Student: A phenylalanine stands out on one helix of this site, with tyrosines and leucines nearby. The target is a TerB family tellurite resistance protein from Mediterraneibacter, possibly just one domain, and the design is a 78-residue minibinder.

Target: MTQKEKESYLQAMLYVARIDGERDAEESESIRKFAQKLKLENADQKIRHLSKELCEGKELRDVLSGIQDRNKKLILIYELVLLACVDGHYSSEENDALRRICAILYVEFEKLREIRDLVKEYCEFRRHAEYVLERKVVLQQILQELKQ

Starting binder: MSEEQRKKFLVLLGFELINRIFIVSGKSEASKLFIGEEEKALFRKIRKKVKELPPDASDEEIQDVVLDEVAKFYIINL

Modelled complex:
Amino acid sequence: MTQKEKESYLQAMLYVARIDGERDAEESESIRKFAQKLKLENADQKIRHLSKELCEGKELRDVLSGIQDRNKKLILIYELVLLACVDGHYSSEENDALRRICAILYVEFEKLREIRDLVKEYCEFRRHAEYVLERKVVLQQILQELKQ
Amino acid sequence: MSEEQRKKFLVLLGFELINRIFIVSGKSEASKLFIGEEEKALFRKIRKKVKELPPDASDEEIQDVVLDEVAKFYIINL
Repeated sequence: MTQKEKESYLQAMLYVARIDGERDAEESESIRKFAQKLKLENADQKIRHLSKELCEGKELRDVLSGIQDRNKKLILIYELVLLACVDGHYSSEENDALRRICAILYVEFEKLREIRDLVKEYCEFRRHAEYVLERKVVLQQILQELKQ
Repeated sequence: MSEEQRKKFLVLLGFELINRIFIVSGKSEASKLFIGEEEKALFRKIRKKVKELPPDASDEEIQDVVLDEVAKFYIINL
């Protein structure tokens, strides 16, 4: 991904985080972790600058304009849905914002539904990870399948 | 459990997520993911990323890397 595309992703996340008001600590941490995953230099400074542009009225179409590749659009929508679900609640306001983003990106609403279902399974799996890790009986069979 | 066994177990949890996604989406042949060249490449990419994590990376950090790569693979290819 180019630096411009990384900034567009980050700014879209900041946009969604502000939908219900000021972003909370969980959303702020998720956004920092995302910037770190992208290996953005000066992430805190970038976050402040991109947030300022949104406060000054930068339009959602302009935030998204640099993202043309379908795969990059789908990954963005995934990251936005994941962010919206970080506190365990996916609000109707966040859903409306994601539908607008899909419309701007020319991504079908059925794909948004598929991504939402995937993220729901992701979040449920994370909450139950300790249960899966405690199933020691299955571990040996799984490890044999991974032997090369 | 050794660190190598722990990392292998967390990779397997990621492939369990693939199976759950396929079931929910109505695609019942998730087990074929371990056979195809794209799936083998995904597995190698995941192992490389997990090896690049610090030695003191938590189980949650390893799981997040695995689940994130699996989710992206599904979104793009399936």

How does the binder meet that phenylalanine, F125?

Tutor: Its helices 1 and 4 lie against the target's helices, with binder L17 and L67 touching F125. Target Y78, L118 and Y122 extend the hydrophobic surface, and K37, E121 and R126 form salt bridges with the binder. All structures and binding effects here come from computation, not measurement. Each design mutates the template, meaning the best binder so far.

Student: What does I21→Y do in helix 1?

Tutor: Predicted affinity is about the same, so the template stays. Isoleucine rests on target L118, whereas tyrosine lies against E121 and F125, and binder M1 picks up target L143. The exchange of contacts seems to come out even.

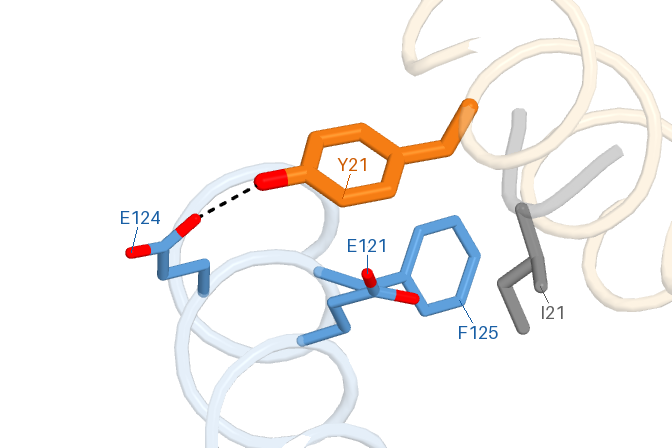
I21→Y near target E121, E124 and F125, with the old binder overlaid on the new pose, the old side chain gray, the new one orange and target residues blue. These views use one predicted model apiece and draw its polar contacts as dashes; the text counts only contacts that most of the models share.

Student: And L12→I, in the same helix?

Tutor: The predicted effect is neutral, and the mutation is not kept. The pose shifts, but neither isomer holds a steady contact with the target.

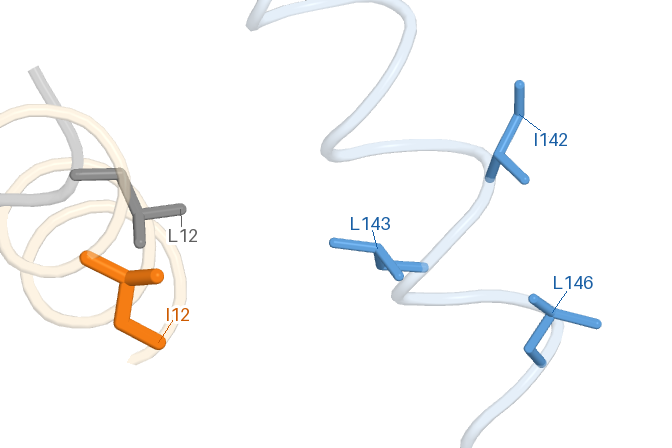
L12→I, with target I142, L143 and L146.

Student: How does L67→F in helix 4 fare?

Tutor: It is superior by the score and becomes the template. Leucine touches target Y122 and F125, while phenylalanine settles against Y78, L118 and Y122. Binder D64 also gains a hydrogen bond to target Y122. A broad, flat ring plausibly covers this aromatic surface more fully.

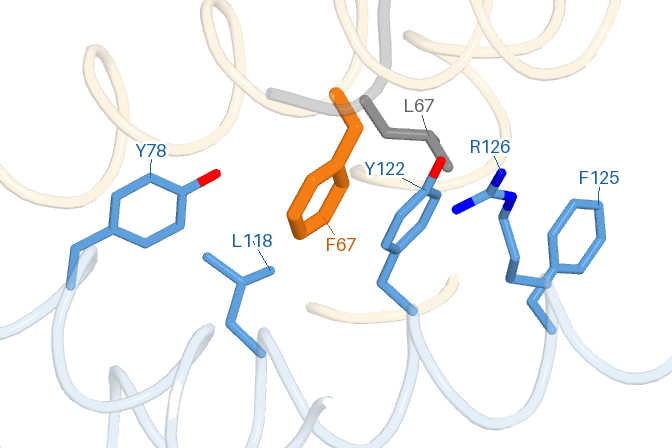
L67→F, with target Y78, L118, Y122, F125 and R126.

Student: What about Q63→M/A71→M, both in helix 4?

Tutor: Predicted affinity is higher, and both are carried forward. Q63 only grazes target Y122, whereas M63 lies on L133. A71 touches just target Y78, while M71 also reaches L118 and Y122. The pose shifts, with binder F67 trading target Y78 for F125, and D64 losing its hydrogen bond. Long, flexible methionines may fill hydrophobic space, but the credit cannot be divided between them.

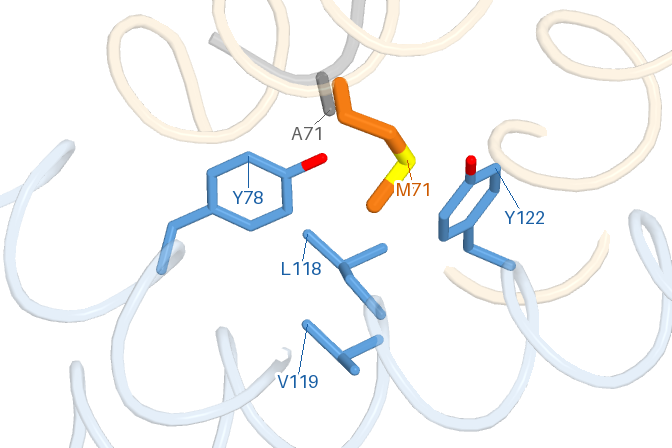
A71→M, with target Y78, L118, V119 and Y122.

Student: What does I21→Y do on this template?

Tutor: Here the predicted effect is positive, and Y21 is kept. I21 now has no steady contact, while tyrosine reaches target F125. Binder F22 gains target E121 and Y122, and binder D68 hydrogen-bonds to target Y78. In the shifted pose, tyrosine apparently adds packing without giving any up, so a neutral mutation can deserve another look once its surroundings change.

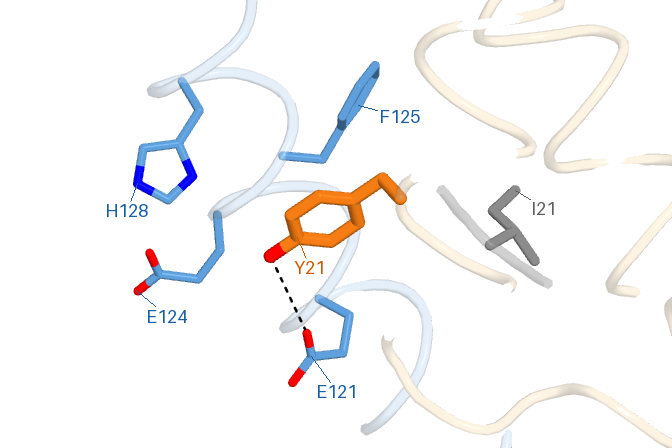
I21→Y near target E121, E124, F125 and H128, with the old binder overlaid on the new pose.

Student: Suppose both helices change, with I18→W/D68→K?

Tutor: That design is far inferior by the score, and the template stands. W18 touches target Y122 and F125, just as isoleucine does. K68 gives up aspartate's salt bridge to target K37 and hydrogen bond to Y78, and puts a positive charge beside K37. The charge reversal is a reasonable suspect, though tryptophan's bulk could also contribute.

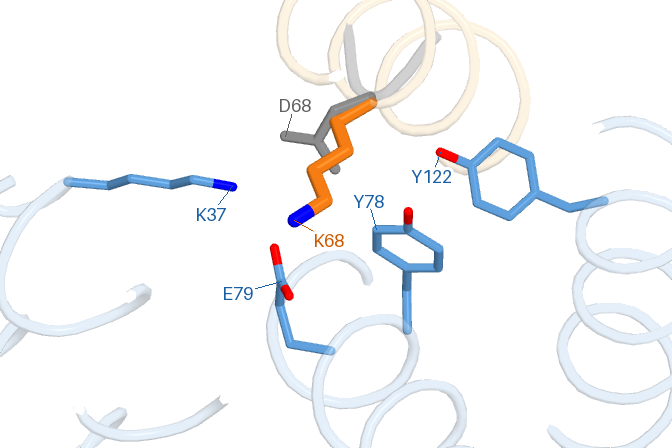
D68→K, with target K37, Y78, E79 and Y122.

Student: How about Y21→P?

Tutor: Predicted affinity is much lower, so tyrosine stays. Proline loses the contact with target F125, and binder F22 comes off target Y122. Proline also lacks the backbone NH that helices use for hydrogen bonding, so it may distort helix 1.

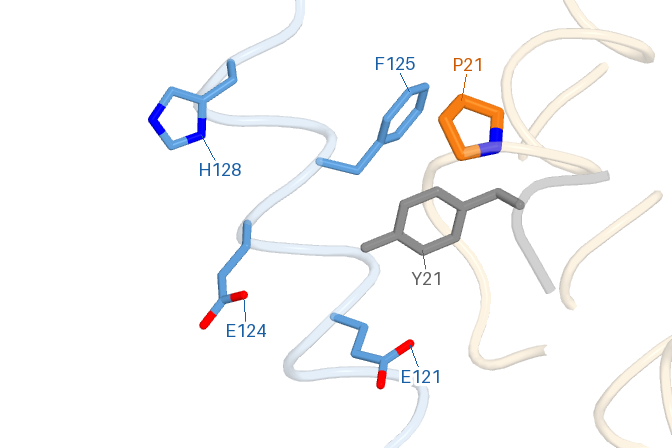
Y21→P, with target E121, E124, F125 and H128.

Student: What comes of F9→M/I76→L?

Tutor: The score is essentially level, and neither is adopted. In helix 1, M9 keeps target L143 but lets go of L139. In helix 4, L76 adds target L74 to the contacts with N71 and I75. Both swaps preserve hydrophobic character, and they may be individually harmless or cancel out.

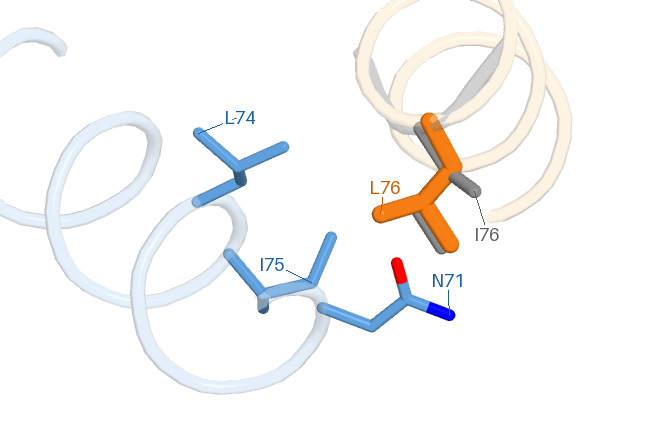
I76→L, with target N71, L74 and I75.

Student: And going back with F67→L?

Tutor: The predicted effect is strongly negative, so F67 remains. In this template the ring spans target Y122, F125, R126 and A129, while leucine reaches only the first two. That fits the earlier suggestion that the ring's breadth matters.

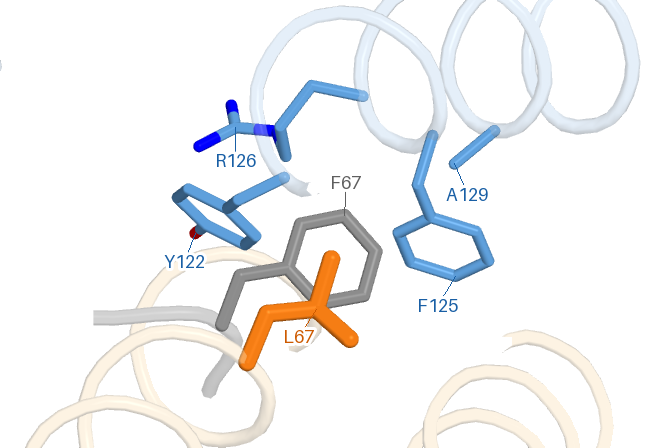
F67→L, with target Y122, F125, R126 and A129.

Student: What happens with I18→T in helix 1?

Tutor: It is dropped as much inferior by the score. Isoleucine sits against target Y122 and F125, whereas threonine merely brushes F125. Both branch at the beta carbon, but threonine is shorter and carries a hydroxyl, probably a poor match for two aromatic rings.

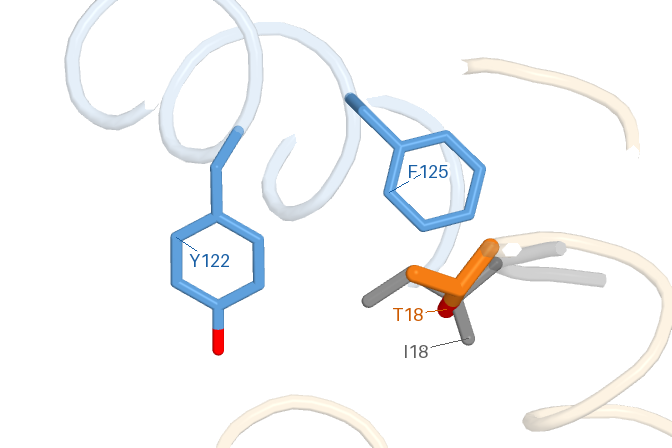
I18→T, with target Y122 and F125.

Student: What about F15→I, a turn earlier?

Tutor: Predicted affinity hardly moves, and the template is unchanged. Neither side chain touches the target steadily. A salt bridge appears elsewhere, between binder E52 and target K39, without evident benefit.

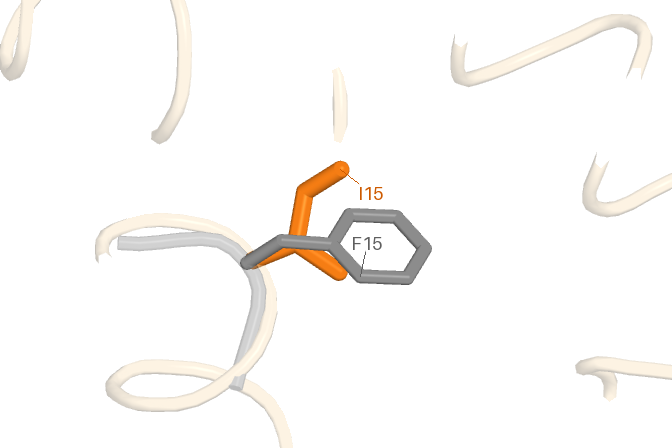
F15→I, with no target residue close enough to be drawn.

Student: How does M71→V turn out?

Tutor: Predicted affinity falls sharply, so methionine is retained. Valine still meets target Y78 and Y122 but misses L118, and binder F22 loses target Y122. The starting alanine also misses L118, which suggests that this position needs length. Valine's branching is less comfortable in a helix, too.

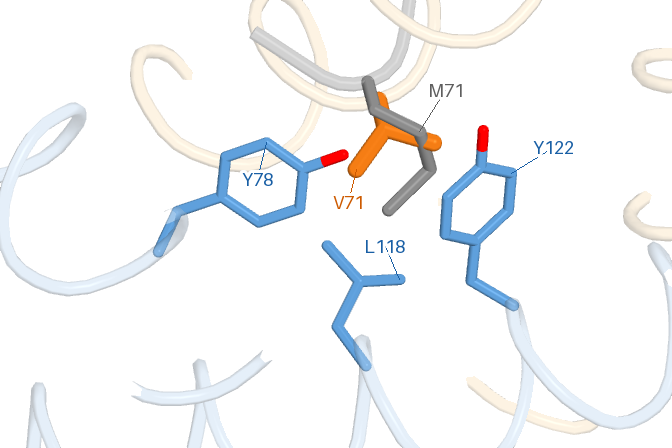
M71→V, with target Y78, L118 and Y122.

Student: And L17→M in helix 1?

Tutor: The predicted effect is negligible, and leucine stays. Methionine keeps the contact with target F125 and adds A129. Either hydrophobic side chain seems to serve, and an extra contact does not guarantee a gain.

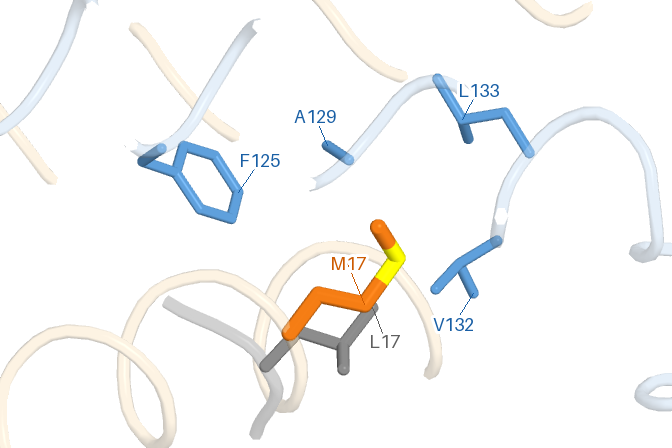
L17→M, with target F125, A129, V132 and L133.

Student: What does the binder's I75→F do in helix 4?

Tutor: It is far inferior by the score and is discarded. Isoleucine nestles among target L74, Y78 and I115. With phenylalanine, the prediction cannot place the binder reliably, so there are no new contacts to interpret. The ring may be too large for that space, but this is only a guess.

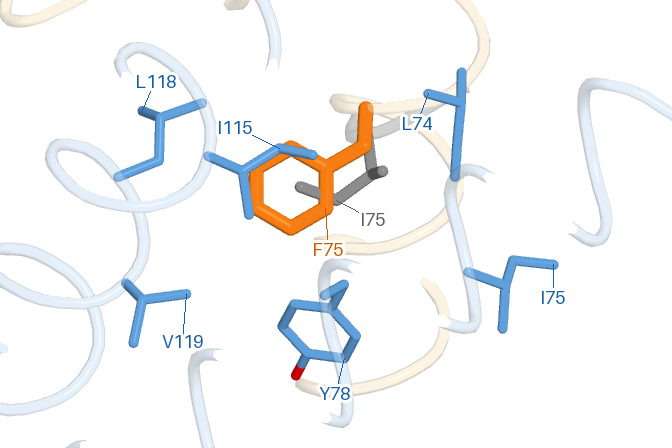
Binder I75→F, with target L74, I75, Y78, I115, L118 and V119.

Student: What is the result for F67→V?

Tutor: A large negative effect is predicted, leaving the template as it is. Valine holds target Y122 and F125 but not R126 or A129. Binder I18 and F22 also lose target Y122, so the ring may help seat helix 1.

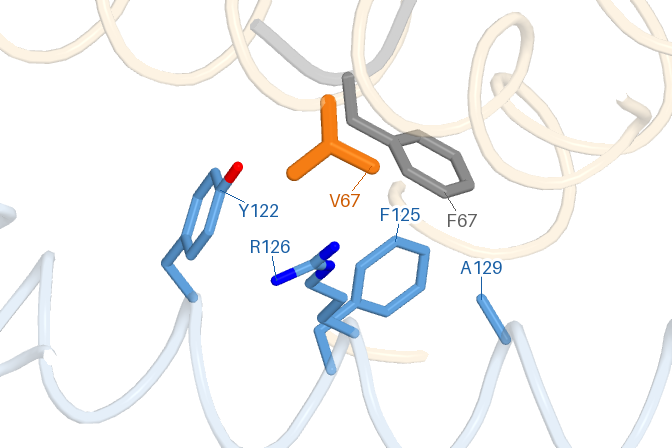
F67→V, with target Y122, F125, R126 and A129.

Student: And F67→I?

Tutor: Predicted affinity is again far lower, and phenylalanine stays. Isoleucine likewise misses target R126 and A129, while binder I18 and F22 leave target Y122. Leucine, valine and isoleucine all fall short, so hydrophobicity alone seems insufficient here without the ring's size and shape.

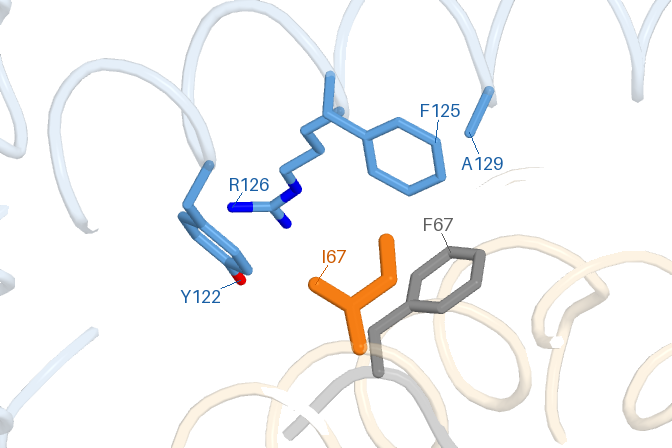
F67→I, with target Y122, F125, R126 and A129.

Student: How does L13→M in helix 1 compare?

Tutor: It roughly ties with the template by the score and is not taken up. Leucine touches target L133, and methionine reaches K136 as well, apparently to little purpose.

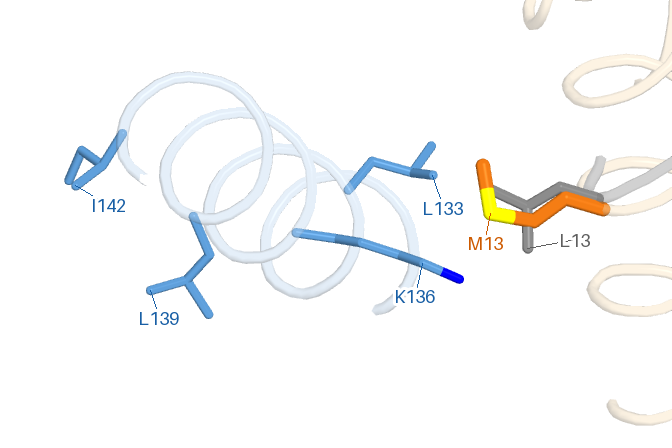
L13→M, with target L133, K136, L139 and I142.

Student: And L13→V?

Tutor: Predicted affinity is again little changed, so L13 remains. Valine only skims target L133 and L143. Since both longer and shorter side chains are tolerated, this contact probably contributes little.

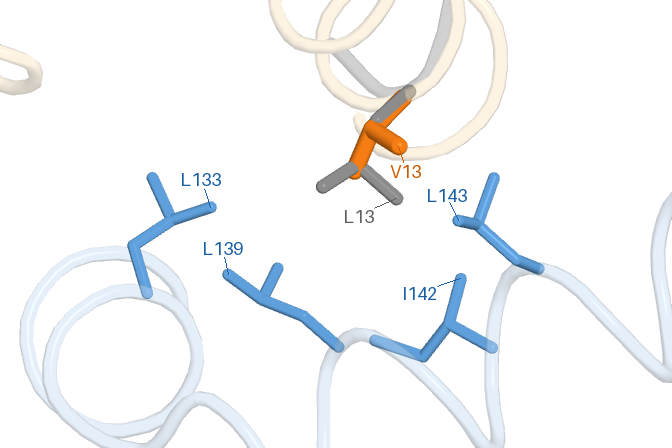
L13→V, with target L133, L139, I142 and L143.

Student: What about E29→V, in helix 2?

Tutor: The predicted effect is positive, making this the new template. Glutamate has no steady target contact, and valine just brushes target L118. Elsewhere, binder Y74 and I75 gain target L118, and binder L78 meets target E114. Removing a charge near a hydrophobic patch may let those residues settle, since valine's own faint contact explains little.

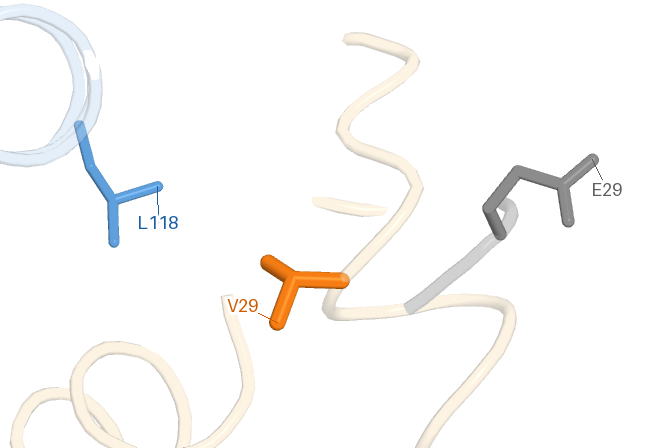
E29→V near target L118, with the old binder overlaid on the new pose.

Student: Which design comes out best overall?

Tutor: That one, carrying I21→Y/E29→V/Q63→M/L67→F/A71→M. It is far superior to the start by the score, and its interface is predicted with confidence, though whether it really binds is unknown.

Final binder: MSEEQRKKFLVLLGFELINRYFIVSGKSVASKLFIGEEEKALFRKIRKKVKELPPDASDEEIMDVVFDEVMKFYIINL

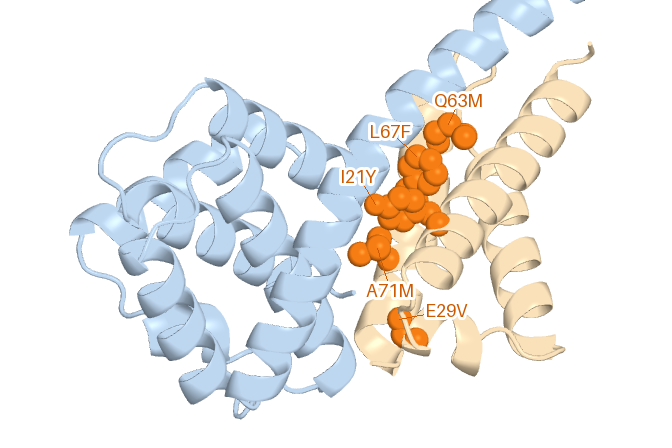
The final complex, with the target pale blue, the binder pale orange and side chains that differ from the start as orange spheres.

Student: So what does this target want from a binder?

Tutor: The predictions favor close hydrophobic coverage of target Y78, L118, Y122 and F125. On binder helix 4, that means an aromatic ring at 67, a long methionine at 71 and a compact isoleucine at 75. On helix 1, they favor isoleucine at 18 and tyrosine at 21, with F22 packing alongside. Valine is preferred to glutamate at 29, while M63 covers target L133 but has no test of its own.

Around that core, the modelled interface pairs binder D59, D64 and D68 with target K136, R126 and K37, respectively, and binder Y21 and S25 hydrogen-bond to target E121. Binder positions 12, 13, 15 and 17 tolerate the hydrophobic swaps tried.

The predictions argue against smaller aliphatic side chains at 67, valine at 71, threonine at 18, proline at 21 and phenylalanine at 75. They also disfavor tryptophan at 18 combined with lysine at 68, which sets a like charge against target K37.